# Greasy strand, acidic neighbours: a minibinder against an IrrE-like domain

The target is the IrrE N-terminal-like domain-containing protein from Desulfoluna, and the binder is a 93-residue minibinder. The site poses a mixed chemical problem. Greasy and acidic side chains alternate along one target strand, with more greasy surface close by, so a binder must bury oily groups without stranding polar ones.

Target sequence: MSLVYNAIFDLEKKWQGFNRKPFSKNDLIQLAGKHNIIVLEDNSVLNACALRYKADNIILYNPHQPDIDLILGIGHELGHFSLGHVMNDAAPLHANYLSNSAKEKDAGIIGFLFWAPTPDLYRMKANGCLNLEEVYSNCRNNCYGDITGVNLETVCSARLRIYNALIKSNKPYPKKTHRFV

Starting binder sequence: MKVKVKITDKDGKVTEKEYELKDNELDIEVKLESALKNTIKDVDLDDITQLIIIVEEGDDTYKLTFYPYEGQAAAILNIIGIVLAIIRILRRR

Here is the predicted structure of the unmutated complex.
Amino acid sequence: MSLVYNAIFDLEKKWQGFNRKPFSKNDLIQLAGKHNIIVLEDNSVLNACALRYKADNIILYNPHQPDIDLILGIGHELGHFSLGHVMNDAAPLHANYLSNSAKEKDAGIIGFLFWAPTPDLYRMKANGCLNLEEVYSNCRNNCYGDITGVNLETVCSARLRIYNALIKSNKPYPKKTHRFV
Amino acid sequence: MKVKVKITDKDGKVTEKEYELKDNELDIEVKLESALKNTIKDVDLDDITQLIIIVEEGDDTYKLTFYPYEGQAAAILNIIGIVLAIIRILRRR
Repeated sequence: MSLVYNAIFDLEKKWQGFNRKPFSKNDLIQLAGKHNIIVLEDNSVLNACALRYKADNIILYNPHQPDIDLILGIGHELGHFSLGHVMNDAAPLHANYLSNSAKEKDAGIIGFLFWAPTPDLYRMKANGCLNLEEVYSNCRNNCYGDITGVNLETVCSARLRIYNALIKSNKPYPKKTHRFV
Repeated sequence: MKVKVKITDKDGKVTEKEYELKDNELDIEVKLESALKNTIKDVDLDDITQLIIIVEEGDDTYKLTFYPYEGQAAAILNIIGIVLAIIRILRRR
């Protein structure tokens, strides 16, 4: 948690809009391009992966997924790059935002913040209604495109757990940084 | 081996090229690199909105699609290197 915690704070400064507004797939591709990361559609990958090939940072993603999985997948791979997980010529990292490995969990947190920024959840808490049903309702209203086949309750529950974990980790934050809480 | 390249520009104009190479050709990667570079050489890279490369070898098919973000025209040249790496992987399985 401490490594991803520091990364989130740094990324809010470096990645315009990160953890302030929800990102679309196209927003993520544009952000990647600004940071010299090549994003390619690849019909052979299951979800997404990140790799470094020679001097190039690359995200491969399968475009035949619901928008939410595209956002979480590409965002997850951007998370891997931001956390320094991508080694030269190493095997591609799979997007698995529900994985138990520490690297996958940390990258997944970054991906979830692209999809559903902390201010949205903070607003729900300030209104006295931060719970699974409200996260679910809010995220359905903010979903772009087809959500058929997406287990929104599982995704929303994961986002809520991330919010609660980040609040615990951010206890000593100055008042200004509470915006992502 | 068959390699198909489809380029779409900002006006929706499509340029398609197909290259067929023998599996045992000694300089297949050099010839393919030259062919891919010549395909994109005739097109203003800043005008490309979609690049699709399909590699077919035996029963294996690999499709790669790139939508360059504005200002990423030079990244198209890097795609050639990536395609060549994919071809090496497919030939080794």

On the target, I38, L40, I58 and L60 offer greasy surface, Y53, P92 and L93 add to it, and E41, D42 and D56 bring negative charge. The starting design had no pose that could be trusted, so its contacts could not be read. Everything here is computed: a structure prediction model's view of the interface, not a laboratory measurement, decided how each mutant fared.

## N to S at position 78

Applied to the baseline, here the starting design, N to S at position 78 was predicted to be neutral for binding, and the baseline stayed. The position lies on the binder's second helix. Neither version gave a reliable pose, so the contacts explain nothing. Both side chains are small and polar, which may be why little changed.

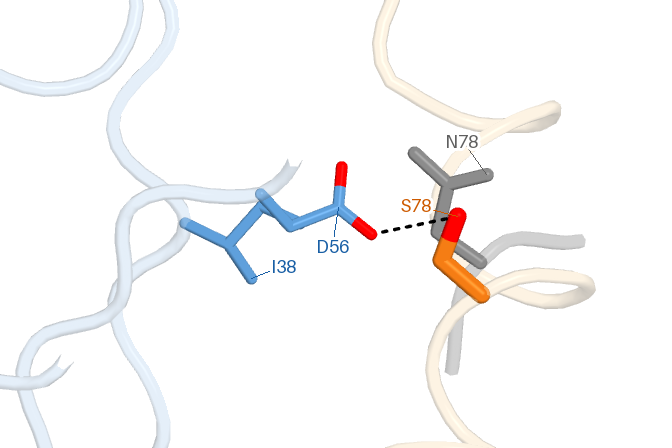
Close-up of N78S, with the old side chain in gray, the new one in orange and target residues I38 and D56 in blue. The close-ups each come from a single predicted structure, whose polar contacts are dashed; some don't hold up in repeat predictions, and the text doesn't count them.

## R to W at position 88

The interaction made by the R88W mutant was predicted to lose strength against the baseline, which was kept. This change, also on helix 2, swapped a long positive side chain for a bulky aromatic one. With no dependable pose before or after, the cause stayed open.

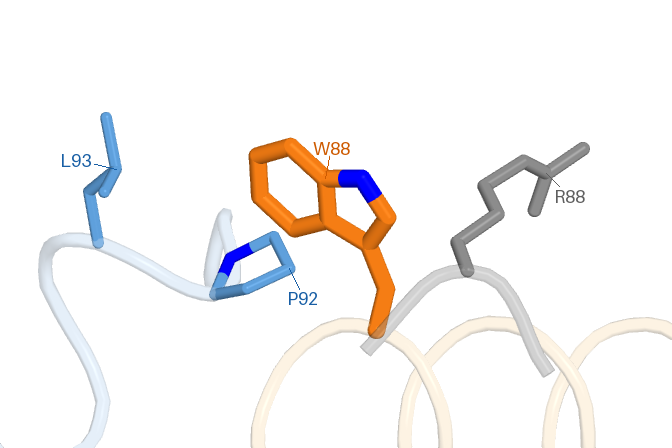
Close-up of R88W, the old binder laid onto the new pose, with target residues P92 and L93.

## I to V at position 79

Against the target, the I79V mutant was predicted to perform on par with the baseline, so it was not carried forward. In the mutant's model, V79 on helix 2 lightly touched the target's I38 and L40; the baseline had no trusted contacts for comparison. Valine is only slightly smaller than isoleucine and just as greasy, which fits the small effect.

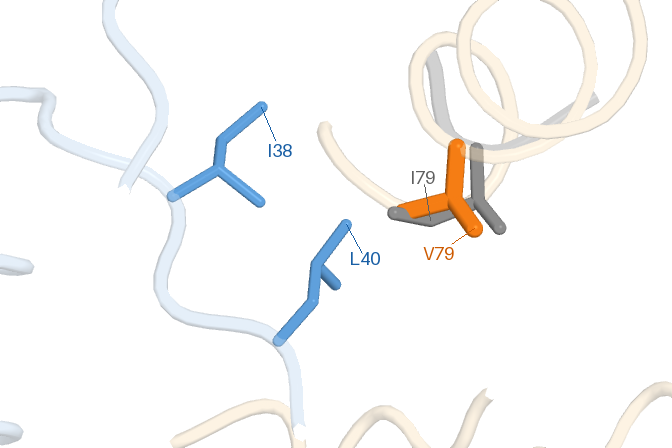
Close-up of I79V, with target residues I38 and L40.

## R to K at position 92

Applied to the baseline, R to K at position 92 was predicted to favor binding, and it became the new baseline. K92, near the binder's C-terminus, kept the positive charge but made no lasting contact with the target. The contacts therefore do not explain the gain.

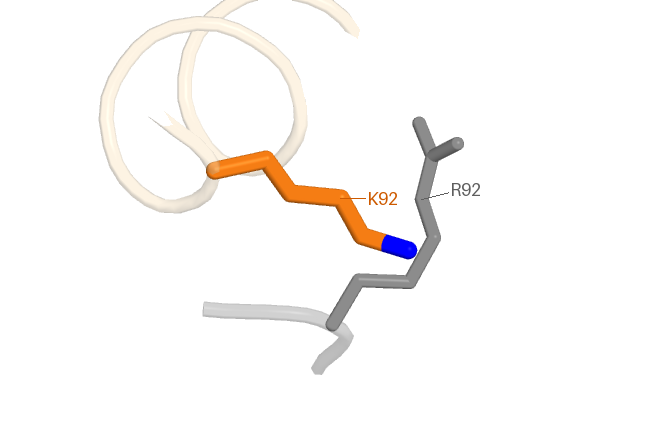
Close-up of R92K, the old binder laid onto the new pose, with no target residue close enough to be drawn.

## I to Q at position 82

The interaction made by the I82Q mutant was predicted to lose a great deal of strength against the baseline, which stayed in place. In the baseline, I82 on helix 2 rested against the target's D56 and I58. The mutant had no reliable pose. Glutamine is polar, and it probably paid a penalty for replacing a greasy side chain beside I58.

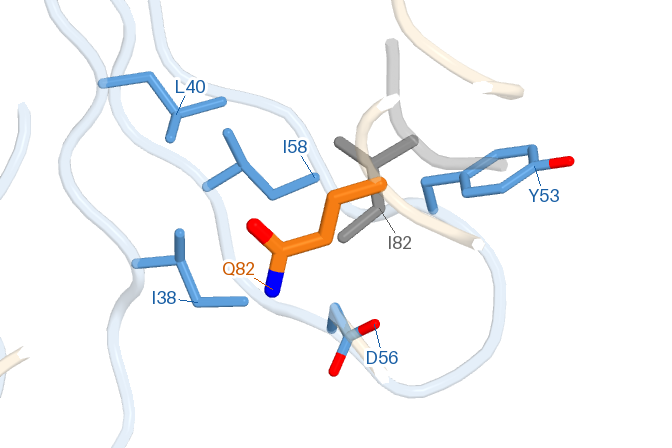
Close-up of I82Q, the mutant laid onto the earlier design's pose, with target residues I38, L40, Y53, D56 and I58.

## V to Y at position 43, Q to A at position 50, Y to R at position 67

Against the target, the mutant carrying V43Y, Q50A and Y67R was predicted to perform better than the baseline, and all three changes were carried forward. Positions 43 and 50 had no steady contact with the target before or after. At position 67, in a loop, tyrosine had lain against the target's E41, and arginine formed a salt bridge with it. Opposite charges make that a plausible source of the gain, but the three changes were never separated.

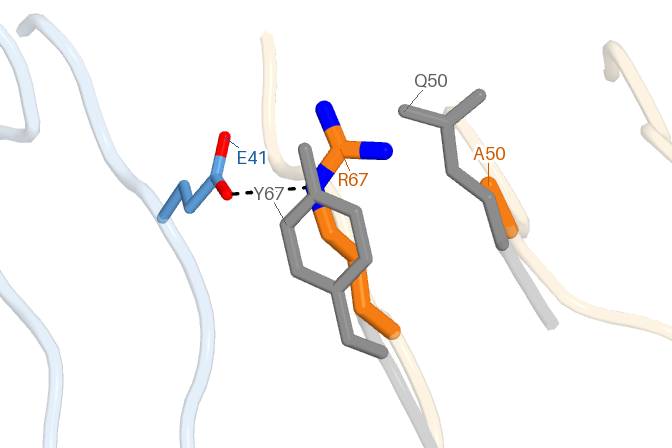
Close-up of Y67R and Q50A, with target residue E41.

## F to L at position 66, Y to R at position 69

Applied to the baseline, F to L at position 66 with Y to R at position 69 was predicted to disfavor binding strongly, and neither was kept. F66, on the binder's fourth strand, had covered the target's I38 and L40, while Y69, in the loop after it, had lain against Q30 and K34. No dependable pose remained. R69 would have brought positive charge near K34, a possible source of repulsion, but the pair cannot be untangled.

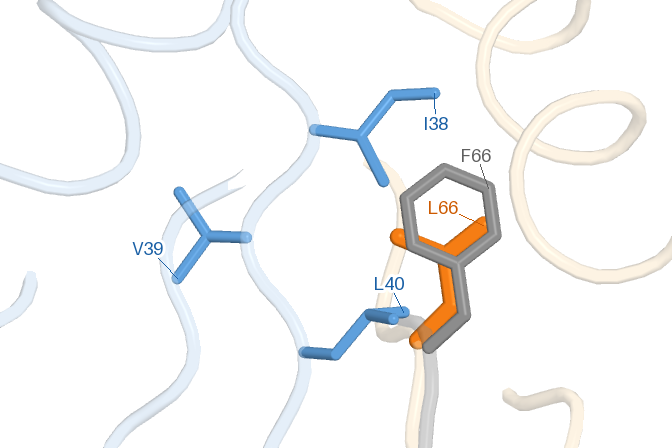
Close-up of F66L, the mutant laid onto the earlier design's pose, with target residues I38, V39 and L40.

## F to Y at position 66

The interaction made by the F66Y mutant was predicted to lose strength against the baseline, which was retained. Y66 still lay over the target's I38 and L40, just as F66 had. The only chemical difference is a hydroxyl group, so the likely cost was placing a polar group in greasy surroundings.

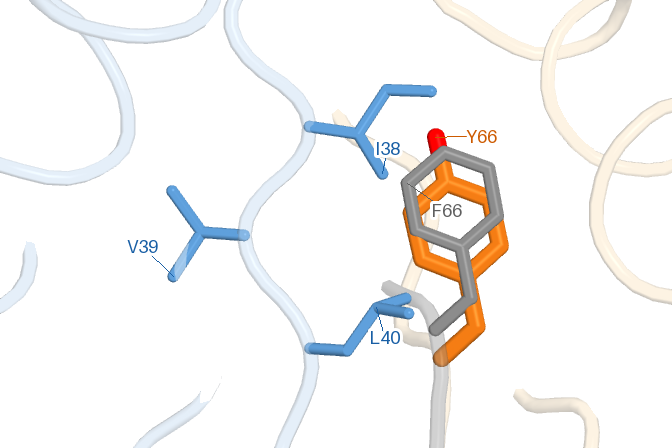
Close-up of F66Y, with target residues I38, V39 and L40.

## E to K at position 29, L to A at position 64, Y to G at position 69

Against the target, the mutant with E29K, L64A and Y69G was predicted to perform much worse than the baseline, which did not change. E29, on helix 1, had no steady target contact. L64 had packed against the target's L40 and D42, and Y69 against Q30 and K34. The mutant's pose was not reliable. Two of the changes removed most of a contacting side chain, which may explain the loss, though their shares are unknown.

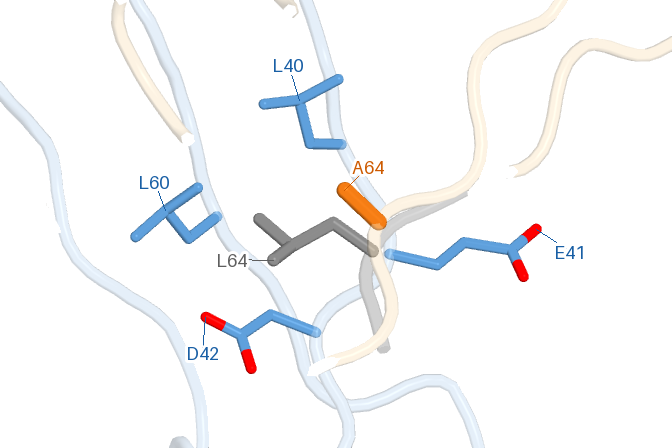
Close-up of L64A, the mutant laid onto the earlier design's pose, with target residues L40, E41, D42 and L60.

## T to F at position 65, G to L at position 81, A to S at position 85

Applied to the baseline, T65F, G81L and A85S together were predicted to disfavor binding strongly, and the baseline stood. T65 had paired with the target's E41 through backbone hydrogen bonds and also packed against it. On helix 2, G81 had only brushed Y53, while A85 had packed on it. The mutant gave no trustworthy pose. F65 and L81 both added considerable bulk, so crowding is a reasonable guess, but no single change can be blamed.

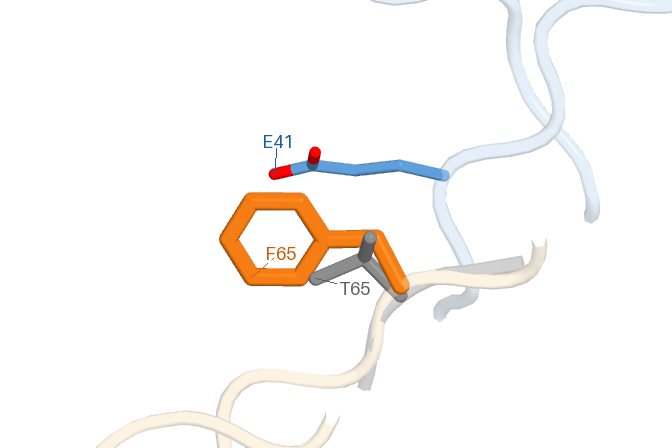
Close-up of T65F, the mutant laid onto the earlier design's pose, with target residue E41.

## F to Y at position 66, A to S at position 85

The interaction made by the mutant with F66Y and A85S was predicted to lose much strength against the baseline, which was kept. Y66 still covered the target's I38 and L40, and S85 still packed on Y53. F66Y alone had cost less against this same baseline, so S85 probably added to the loss, perhaps through its polar hydroxyl. The listed contacts do not show how.

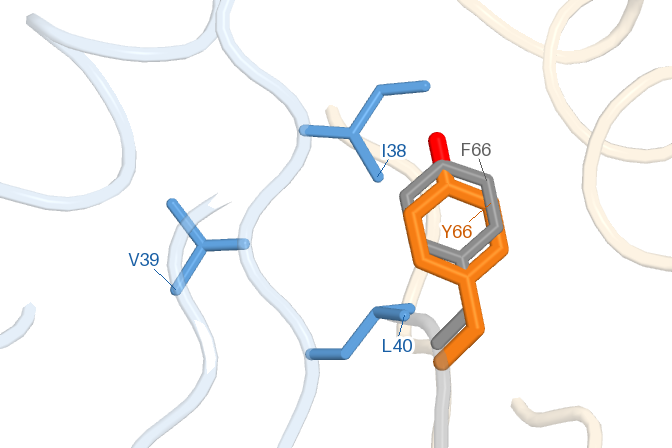
Close-up of F66Y, with target residues I38, V39 and L40.

## I to V at position 86

Against the target, the I86V mutant was predicted to perform on par with the baseline, so the isoleucine stayed. Both side chains packed on the target's L60 from helix 2. The binder's A75 lost its contact with I38, without a visible penalty. Valine probably kept enough greasy surface to serve.

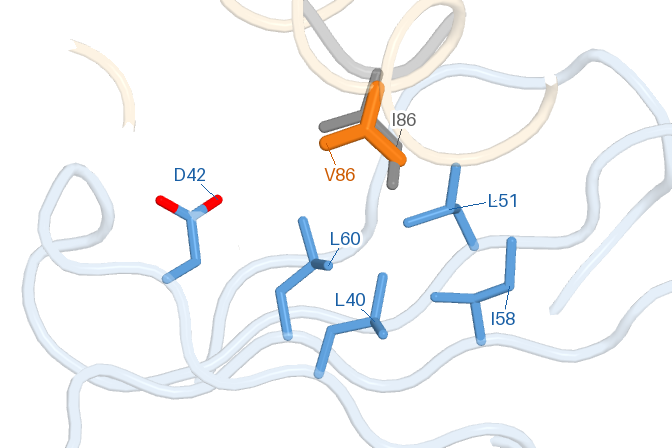
Close-up of I86V, with target residues L40, D42, L51, I58 and L60.

## Y to H at position 69, I to A at position 89

Applied to the baseline, Y69H with I89A was predicted to favor binding strongly, and both changes entered the new baseline. Y69 had lain against the target's Q30 and K34; H69 packed on I29 instead. I89 had lightly touched Y53 and L93, and the smaller A89 touched only L93.

Contacts shifted elsewhere too. The backbone of T61 gained a hydrogen bond to N43, Q72 packed on I38, and N78 packed on Y53. In exchange, A85 left Y53 and I86 left L60. The new contacts may account for the gain, but which change brought them about is unresolved.

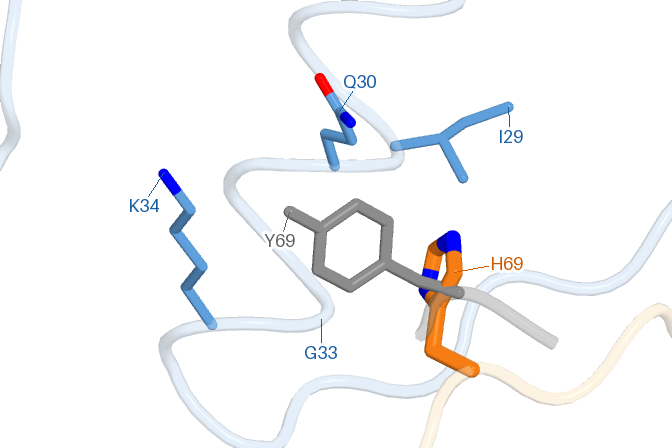
Close-up of Y69H, with target residues I29, Q30, G33 and K34.

## K to P at position 63, A to H at position 75, I to A at position 82

The interaction made by the mutant with K63P, A75H and I82A was predicted to lose much strength against the baseline, which remained. K63 had paired with the target's N43 through backbone hydrogen bonds, A75 had packed on I38, and I82 on Y53 and I58. No reliable pose survived. Proline lacks the backbone N–H that strand pairing commonly uses, a likely handicap, but the other two changes may have contributed.

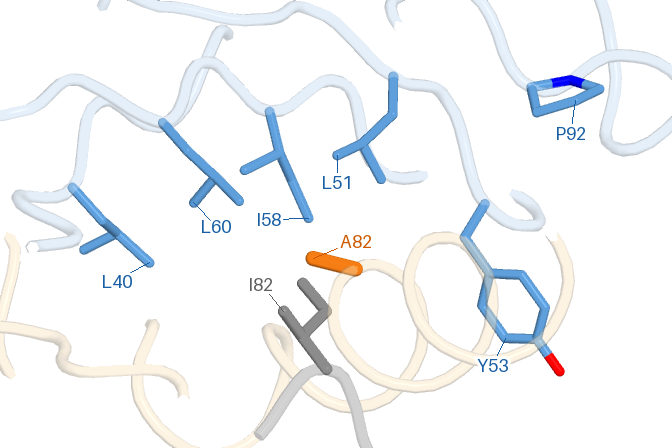
Close-up of I82A, with target residues L40, L51, Y53, I58, L60 and P92.

## I to V at position 82, A to L at position 89

Against the target, the mutant with I82V and A89L was predicted to perform much worse than the baseline, so neither change was kept. V82 held on to Y53 but lost I58, and L89 made no steady contact where A89 had lightly touched L93. N78 also lost K54, and A85 lost P92. The shorter valine may have reached too little of the greasy surface, though L89 could equally have done the damage.

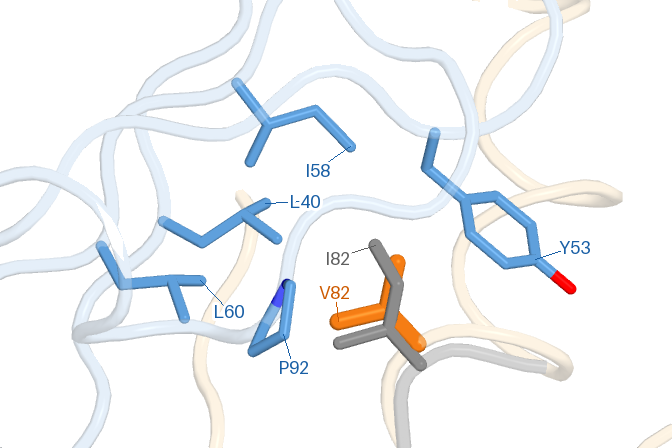
Close-up of I82V, with target residues L40, Y53, I58, L60 and P92.

## Y to R at position 62

Applied to the baseline, Y to R at position 62 was predicted to disfavor binding, and the tyrosine was retained. On strand 4, Y62 had hydrogen-bonded to the target's D42 and packed on D42 and S44. R62 made a salt bridge with D42 and still packed on S44.

Around it, L64 gained D42, N78 moved from Y53 to D56, and A85 gained Y53, while T61 lost its backbone hydrogen bond to N43 and Q72 lost I38. The added charge pairing apparently did not repay what was lost.

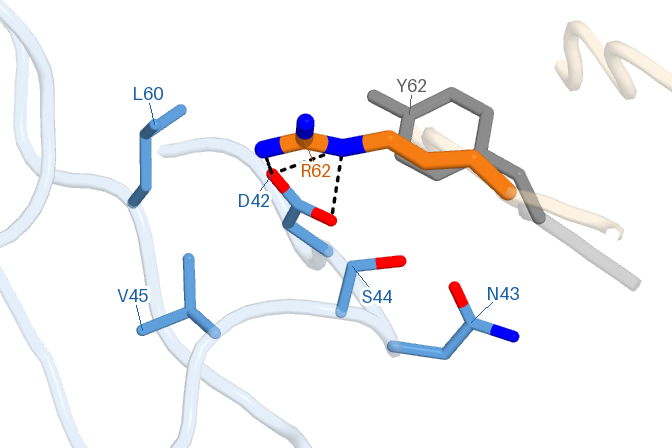
Close-up of Y62R, with target residues D42, N43, S44, V45 and L60.

## K to P at position 63, F to N at position 66

The interaction made by the mutant with K63P and F66N was predicted to lose much strength against the baseline, which was left unchanged. K63 had held the target's N43 through backbone hydrogen bonds, and F66 had covered I38 and L40. The mutant had no dependable pose. Asparagine is small and polar, a poor match for that greasy pair, but proline's share of the loss cannot be separated.

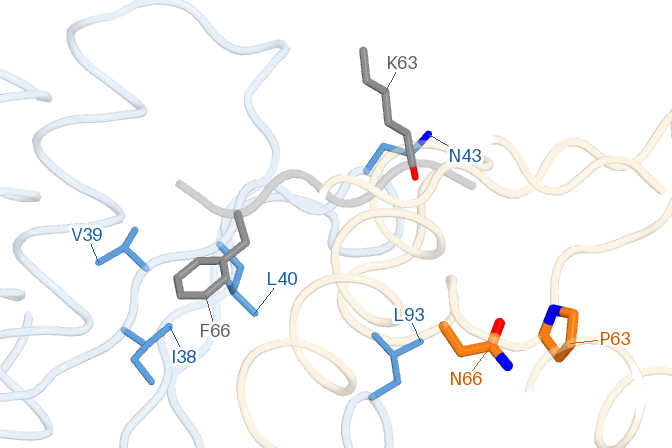
Close-up of F66N and K63P, the mutant laid onto the earlier design's pose, with target residues I38, V39, L40, N43 and L93.

## The best design overall

The best design carried R92K, V43Y, Q50A, Y67R, Y69H and I89A, and was predicted to bind far better than the start, with a confident pose.

Final binder sequence: MKVKVKITDKDGKVTEKEYELKDNELDIEVKLESALKNTIKDYDLDDITALIIIVEEGDDTYKLTFRPHEGQAAAILNIIGIVLAIIRALRKR

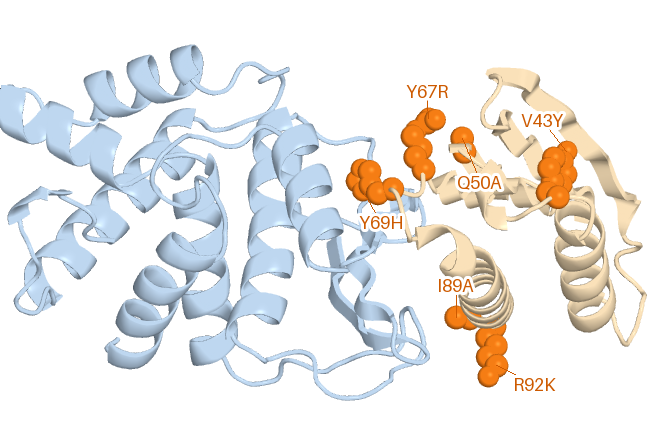
The whole final complex, with the target in pale blue, the binder in pale orange and the side chains that differ from the start as orange spheres.

## What this target wants from a binder

The predictions favored a binder strand running beside the target's, with backbone hydrogen bonds from T61 and K63 to N43 and from T65 to E41. Proline at 63 is best avoided: both mutants carrying it fared much worse, though never with proline alone. Position 62 favored tyrosine over arginine beside D42. Position 66 wanted a nonpolar aromatic over I38 and L40, since even tyrosine's hydroxyl was costly.

Helix 2 needed greasy side chains facing the target. Isoleucine suited position 82, near Y53 and I58; glutamine alone was very costly, while alanine and valine failed only in company. Position 86 tolerated isoleucine or valine. Small, nonpolar alanine looked best at 85, and probably at 75 and 89, though those last two were tested only in combinations. N78 deserves care: in the final model its side chain hydrogen-bonded to D56 and to the backbone of K54, and serine was tried there only before a reliable pose existed.

Charge helped only in places. R67 facing E41 and H69 against I29 both belonged to winning combinations, so each is promising but unproven alone. The safest reading is to keep the strand pairing and greasy contacts intact first, and add charge at the edges afterward.